Shaping a Minibinder Against a Bacterial Hydrolase

The target is a hydrolase from a Deltaproteobacteria bacterium, and the sequence used here may represent one domain of the protein.

Target sequence: MPSRLDRSRAALIVIDVQERLFPAMNEDSRERNLARLNALIAGARSLELPVIWTEQYPAGLGPTVGSVSDELDGLTPWPKTSFSCLGDAEIAQAVAATGRDQWLVAGMEAHICVLQTVHDLLQAQHDVHLIIDACWSRSPVDFQVGVERAVGMGAARSTTETALFELLGAAGGEAFKTISRRIR

The site is built mostly from loops, which supply the target's Arg20, Leu21, Tyr57, Thr81, Ser82, Phe83, Glu109, Ile112 and Arg138. Gln56 lies in a strand, and Ala59 to Leu61 are helical. The 65-residue binder faces this surface with its first and third helices.

Starting binder: MTVQEILDAAFEAMREARRSSRDRRELFDAAMDVVHRQDPSPEQMATARYLFYFLAEDLAEDEEQ

Co-folded model of the target and the binder:
Amino acid sequence: MPSRLDRSRAALIVIDVQERLFPAMNEDSRERNLARLNALIAGARSLELPVIWTEQYPAGLGPTVGSVSDELDGLTPWPKTSFSCLGDAEIAQAVAATGRDQWLVAGMEAHICVLQTVHDLLQAQHDVHLIIDACWSRSPVDFQVGVERAVGMGAARSTTETALFELLGAAGGEAFKTISRRIR
Amino acid sequence: MTVQEILDAAFEAMREARRSSRDRRELFDAAMDVVHRQDPSPEQMATARYLFYFLAEDLAEDEEQ
Repeated sequence: MPSRLDRSRAALIVIDVQERLFPAMNEDSRERNLARLNALIAGARSLELPVIWTEQYPAGLGPTVGSVSDELDGLTPWPKTSFSCLGDAEIAQAVAATGRDQWLVAGMEAHICVLQTVHDLLQAQHDVHLIIDACWSRSPVDFQVGVERAVGMGAARSTTETALFELLGAAGGEAFKTISRRIR
Repeated sequence: MTVQEILDAAFEAMREARRSSRDRRELFDAAMDVVHRQDPSPEQMATARYLFYFLAEDLAEDEEQ
């Protein structure tokens, strides 16, 4: 059962938001969810959450979308060829090294790499919050199935604003200002 | 060969095929022929199929000559 997010327990994972994959995502939400993801990253970083960031086969699918990599300045993406992020030993080690057991999950595709990462995080006894307005799939049906499957496994369905305000707990300070500005 | 090396070789075969074909199936087959020769595990095969199905579509639609 998902529990309320606690900034001392939480971390963010951003999955495979890459230049050659992103243009194929469902066009109705593609840009809106990009703005949401960038707000989520900015908010998570202002709250000093660890952030892990992945790229699927970047030699073929290219680097992370420029606006997203800008928000992640100072961090380095983890490349993978597995669908689940935890299927890569170095990424699994990076996840363990955070010491965090609450995971905000965002990225693409909701029904493939995202879903399989959610599955593996839940199997590892993490509390998982799927940030659906910062996720994508090419097909609305696949997106819906990915989200429904993740929730059925025990992930909390959430949004950027929901997660960030849960982490804040109260108004005030630099984190509150940053988050309020980005969410507008 | 590592998974990375298999995928790299397959992608190179696809790019070579793209010089003379815009047919998504031909591009996909060129990549997967390389993958198949390496006797991949079922998981490696699934990953490769997803990647090259997408990359073949993307490359076939590329407007560059």

All structures are models, and every effect on binding comes from calculation rather than experiment. Each step makes substitutions in the template, the best binder so far, and is judged against it.

Val3Ile leaves predicted affinity essentially unchanged. Either side chain rests against target Thr81 from the first helix, so the extra carbon finds no new partner. The starting design remains the template.

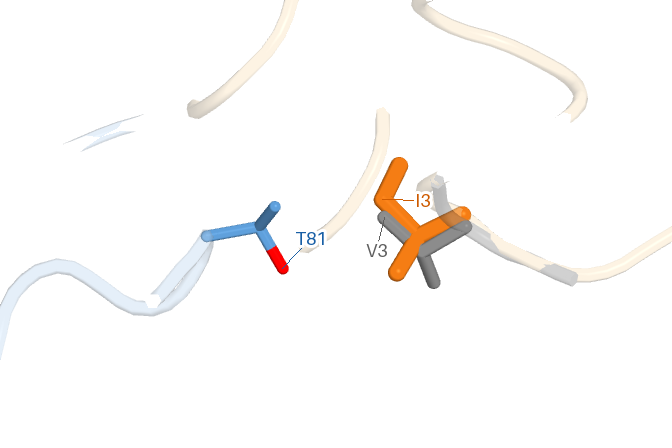
Val3Ile beside target Thr81, with the old side chain in gray, the new one in orange and target residues in blue. Only one of the repeated predictions is pictured each time, with dashes for its possible hydrogen bonds; the description keeps to bonds found in a majority of the models.

Asp58Glu is also expected to have little effect on affinity. In the third helix, Asp58 forms a salt bridge with target Arg20, whereas the longer glutamate only grazes it. This suggests that the bridge contributes little. The substitution is not kept.

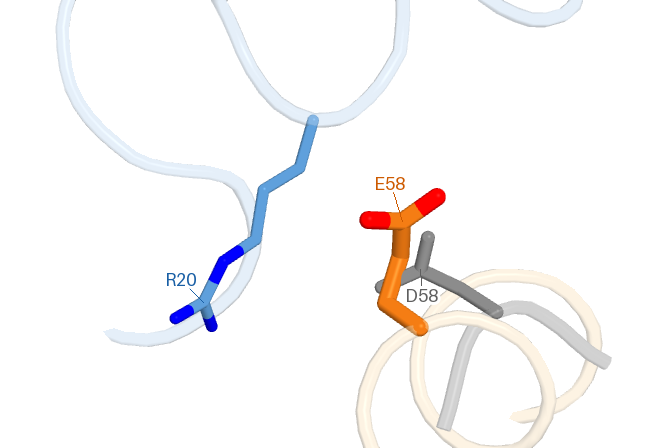
Asp58Glu near target Arg20.

With Phe11Glu, predicted affinity decreases sharply. Phe11, in the first helix, lies against target Gly60, where the absence of a side chain lets a flat ring approach the backbone. The variant cannot be placed reliably on the target, plausibly because a carboxylate is a poor cover for this surface. Phe11 stays.

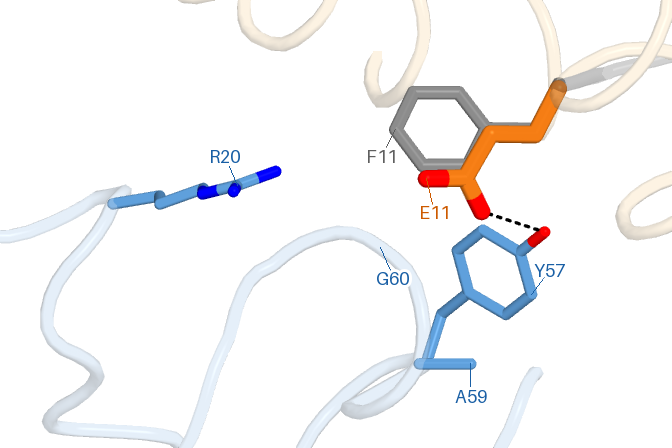
Phe11Glu with target Tyr57, Ala59 and Gly60.

Tyr50Arg is predicted to bind more weakly. From the third helix, Tyr50 packs against target Phe83 and Ile112 and hydrogen bonds to target Glu109. Arginine could in principle pair with that glutamate, but the model finds no dependable binding mode. The combination of ring and hydroxyl appears to suit this mixed surface, and the tyrosine is retained.

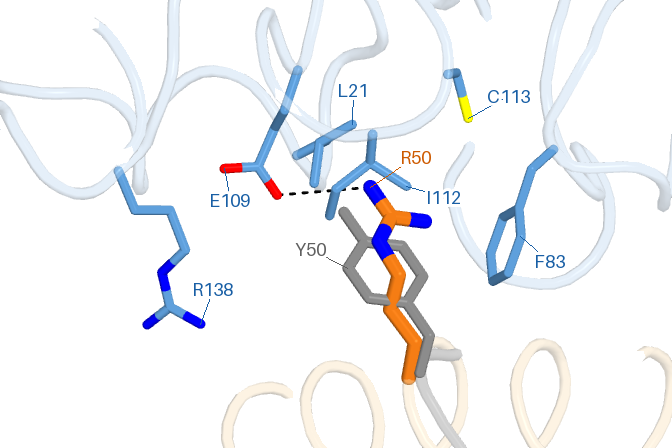
Tyr50Arg among target Phe83, Glu109 and Ile112.

Leu51Glu + Phe54Glu is expected to reduce affinity greatly. Leu51 covers target Tyr57 and Leu61, while Phe54, a helical turn away, meets target Arg20, Leu21, Ala24 and Leu61. The variant has no well-defined placement and is discarded. Burying charge on this largely nonpolar patch is probably costly, although the substitutions cannot be assessed separately.

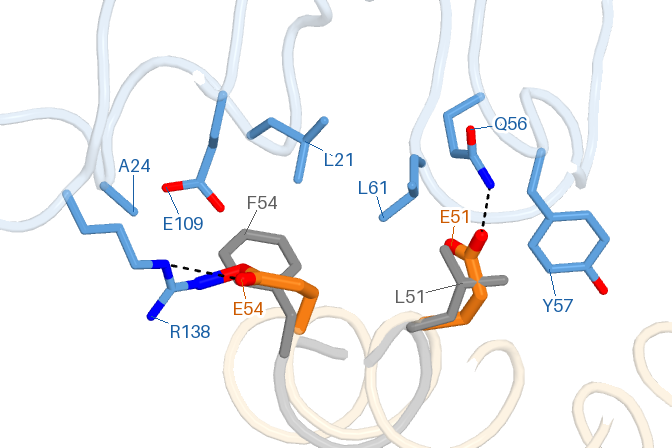
Leu51Glu + Phe54Glu with target Leu21, Ala24, Tyr57 and Leu61.

For Leu55Ala + Leu59Phe, predicted affinity holds about steady. Alanine gives up most of the packing of Leu55 on target Gly60 and Leu61. Leu59 only brushes target Arg20, and phenylalanine finds no lasting partner. Neighboring contacts rearrange, with binder Leu51 reaching target Gln56, which may offset the loss. The template is unchanged.

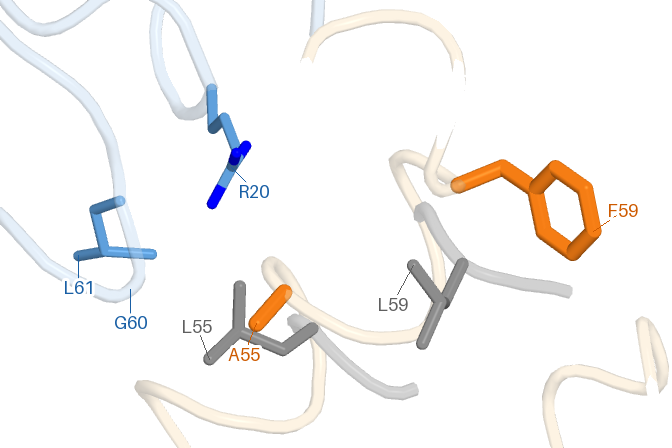
Leu55Ala + Leu59Phe near target Arg20, Gly60 and Leu61.

Phe54Ile is predicted to bind much more tightly. Of the target residues touched by the ring, isoleucine keeps only Leu21 in this model. Elsewhere, binder Gln4 now meets target Tyr57, and binder Tyr50 adds packing against target Glu109. A compact, branched side chain may let the whole binder seat better, even while touching less itself. This variant becomes the template.

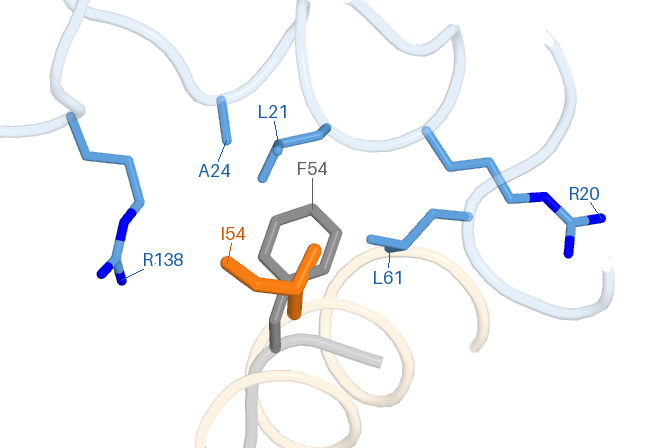
Phe54Ile among target Arg20, Leu21, Ala24, Leu61 and Arg138.

Ala46Ser makes no appreciable difference to predicted affinity. Both residues sit in the third helix at the fringe of target Phe83, and the added hydroxyl gains no hydrogen bond to the target. Ala46 is kept.

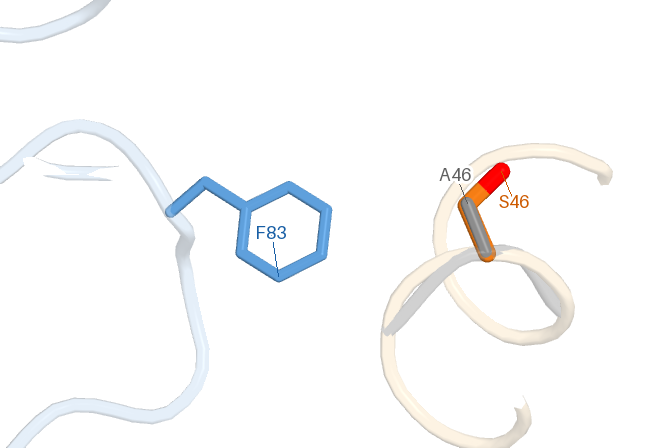
Ala46Ser beside target Phe83.

The variant Leu7Trp + Asp8Phe + Leu55Phe is predicted to bind far more weakly. In the first helix, Leu7 packs on target Tyr57 and Thr81, and both Leu7 and Asp8 make backbone hydrogen bonds with that tyrosine. Asp8 also bonds to it through its side chain. With aromatic rings here and over target Gly60 and Leu61, the binder's position becomes uncertain. Crowding is a likely cause, but no single substitution can be blamed, and none is kept.

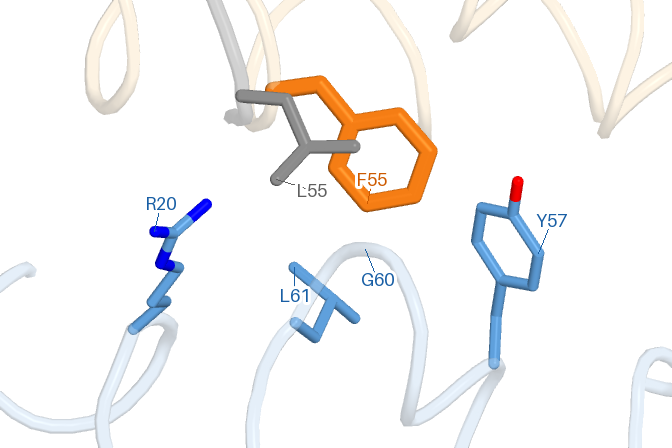
Leu55Phe, one of this step's substitutions, near target Gly60 and Leu61.

Leu51Ile is expected to enhance affinity. The side chain stays on target Tyr57 but exchanges target Leu61 for Gln56. Since the two isomers are equally large and similarly nonpolar, the gain probably comes from shape, with branching nearer the backbone fitting this spot better. Ile51 joins Ile54 in the template.

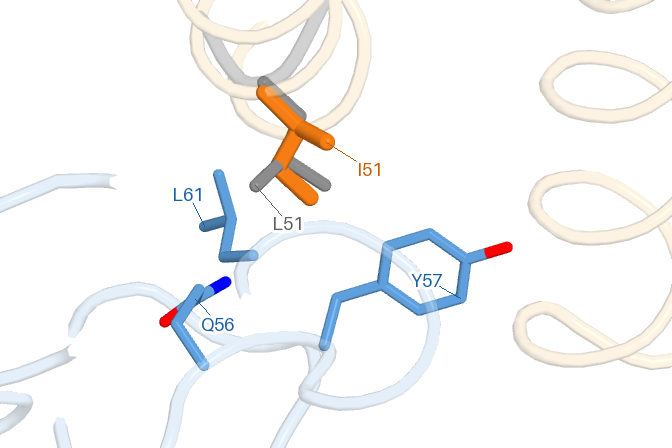
Leu51Ile with target Gln56, Tyr57 and Leu61.

Predicted affinity decreases steeply with Asp8Tyr. The backbone hydrogen bond to target Tyr57 survives, but the side-chain bond disappears, and binder Ile51 loses touch with target Gln56. A small polar group seems better suited here than a bulky ring, so Asp8 remains.

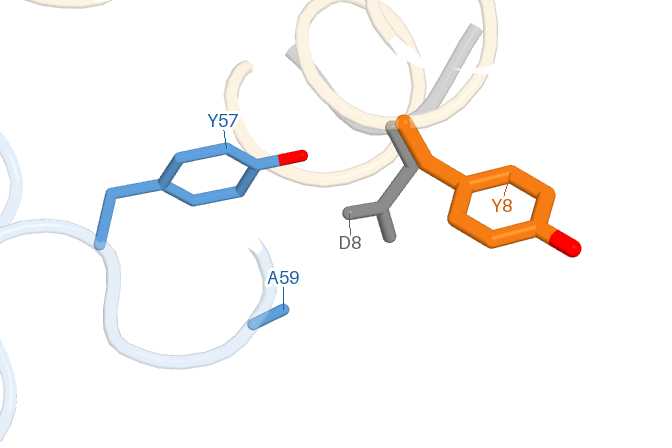
Asp8Tyr near target Tyr57 and Ala59.

Ile51Lys is expected to reduce affinity substantially. It replaces the branched hydrocarbon on target Gln56 and Tyr57 with a flexible, charged chain, and no reliable complex emerges. Together with the earlier variant containing Glu51, this suggests that the position tolerates charge of either sign poorly. Ile51 stays.

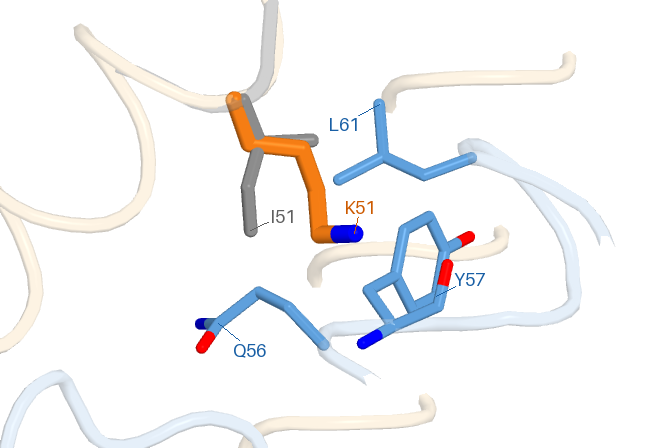
Ile51Lys, laid onto the template's pose, with target Gln56, Tyr57 and Leu61.

With Ile6Val + Thr47Ile + Asp58Ala, predicted affinity increases. Position 6 has no persistent target contact before or after. In the third helix, Thr47 touches target Ser82 and Phe83, and isoleucine extends this packing to target Thr81. Ala58 still rests on target Arg20 but cannot form a salt bridge. The broader nonpolar contact at 47 is a plausible source of the gain, though it is not tested alone. All three substitutions enter the template.

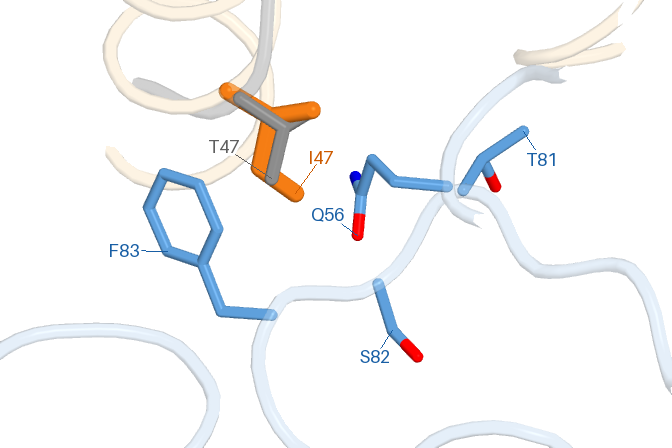
Thr47Ile, one of this step's substitutions, against target Thr81, Ser82 and Phe83.

Ile54Trp + Leu59Asp is predicted to bind much more weakly. In the current template, Ile54 contacts target Leu21, Leu61 and Arg138. Tryptophan leaves Leu61 and spreads onto target Ala24 and Met25, while Asp59, like the leucine, hardly reaches target Arg20. Binder Tyr50 and Ile51 lose packing on target Glu109 and Gln56, respectively. The large ring may displace the helix, although the aspartate could also contribute. The pair is dropped.

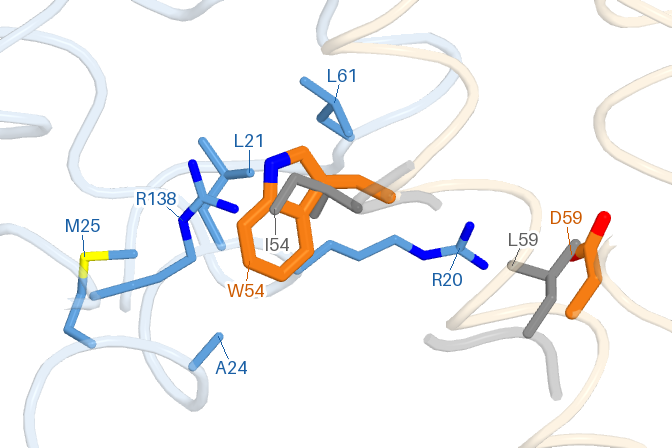
Ile54Trp + Leu59Asp with target Arg20, Leu21, Ala24, Met25, Leu61 and Arg138.

Gln4Glu is predicted to bind about as tightly as the template. Glutamine leans on target Tyr57, whereas glutamate only skims target Tyr57 and Thr81. That packing appears dispensable, but the substitution offers no advantage and is set aside.

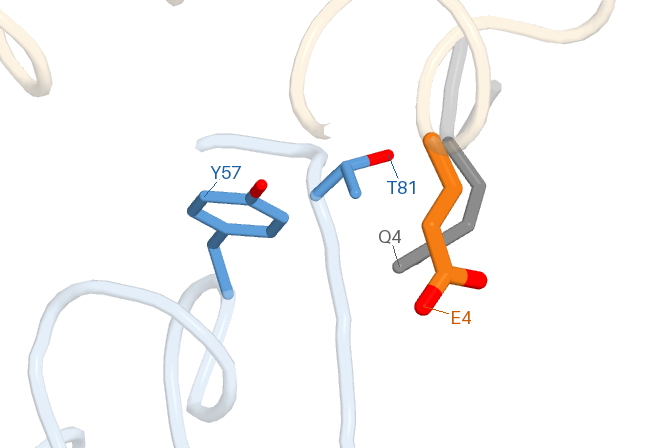
Gln4Glu near target Tyr57 and Thr81.

Asp8Asn + Ile54Met + Ala58Leu brings a large decrease in predicted affinity. Asparagine preserves the hydrogen bonding to target Tyr57, and leucine still packs on target Arg20. Methionine keeps target Leu21 and Arg138 but misses Leu61, and binder Ile51 again loses target Gln56. These modest shifts do not fully explain so large a drop. The template stands.

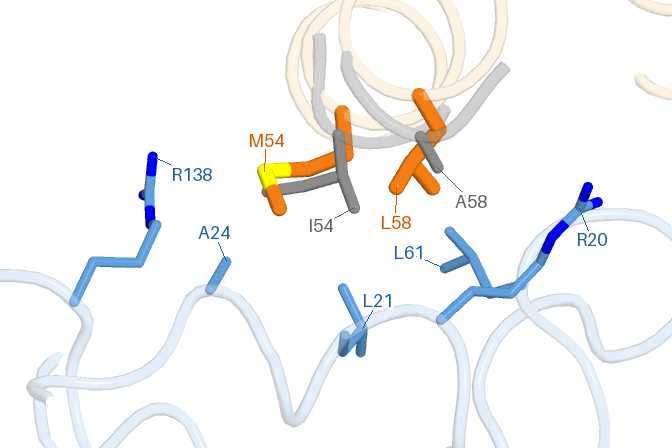
Ile54Met and Ala58Leu, from this step, near target Arg20, Leu21, Leu61 and Arg138.

Val3Phe + Asp62Glu is expected to enhance affinity. Phenylalanine offers a broader face to target Thr81, the same partner that valine has. In the loop after the third helix, Asp62 scarcely reaches target Arg20, but the longer glutamate forms a salt bridge with it. Binder Leu59 now packs on that arginine too. Either substitution could account for the gain, and both are kept.

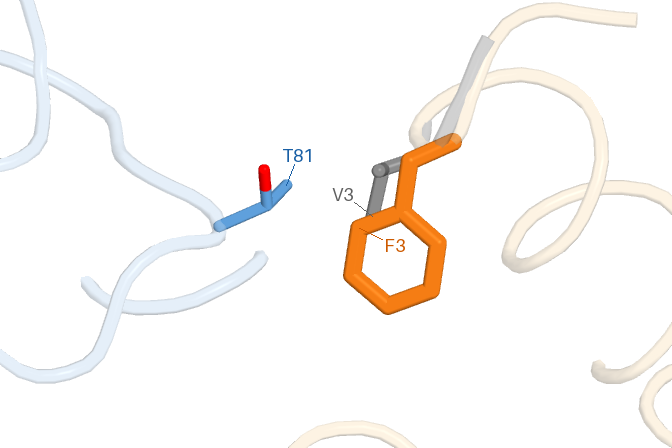
Val3Phe, one of this step's substitutions, against target Thr81.

The best design is therefore Val3Phe + Ile6Val + Thr47Ile + Leu51Ile + Phe54Ile + Asp58Ala + Asp62Glu. Its interface is modelled with confidence, and it is predicted to bind much more tightly than the starting binder.

Final binder: MTFQEVLDAAFEAMREARRSSRDRRELFDAAMDVVHRQDPSPEQMAIARYIFYILAEALAEEEEQ

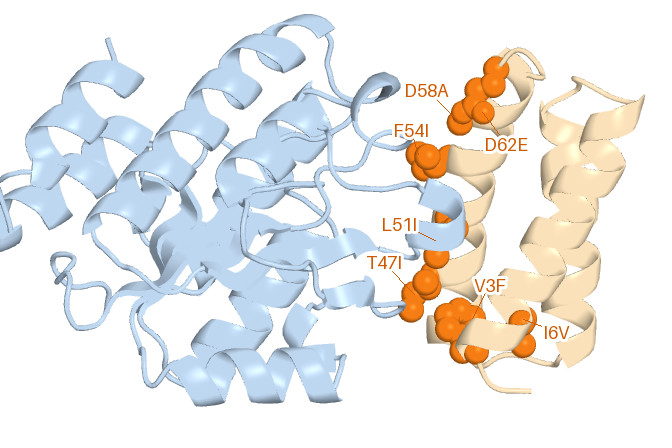
The final complex, with the target in pale blue, the binder in pale orange and side chains that differ from the start as orange spheres.

For this target, the predictions favor compact, branched nonpolar side chains along the binder's third helix. The clearest cases are Ile54, on target Leu21, Leu61 and Arg138, and Ile51, on target Gln56 and Tyr57. Binder Tyr50 supplies a ring for target Phe83 and Ile112 and a hydroxyl for target Glu109. In the first helix, the models favor Phe11 over target Gly60 and a small hydrogen-bonding residue, Asp8, at target Tyr57, with Leu7 packed alongside.

Support for binder Ile47 and Phe3 around target Thr81, and for Ala58 and Glu62 at target Arg20, comes only from combined substitutions. Binder positions 4 and 46 appear indifferent to the small changes tried. The predictions argue against charge at binder positions 11, 50 and 51 and against bulky rings at 8 and 54, and, less directly, against a charged or long flexible side chain at 54.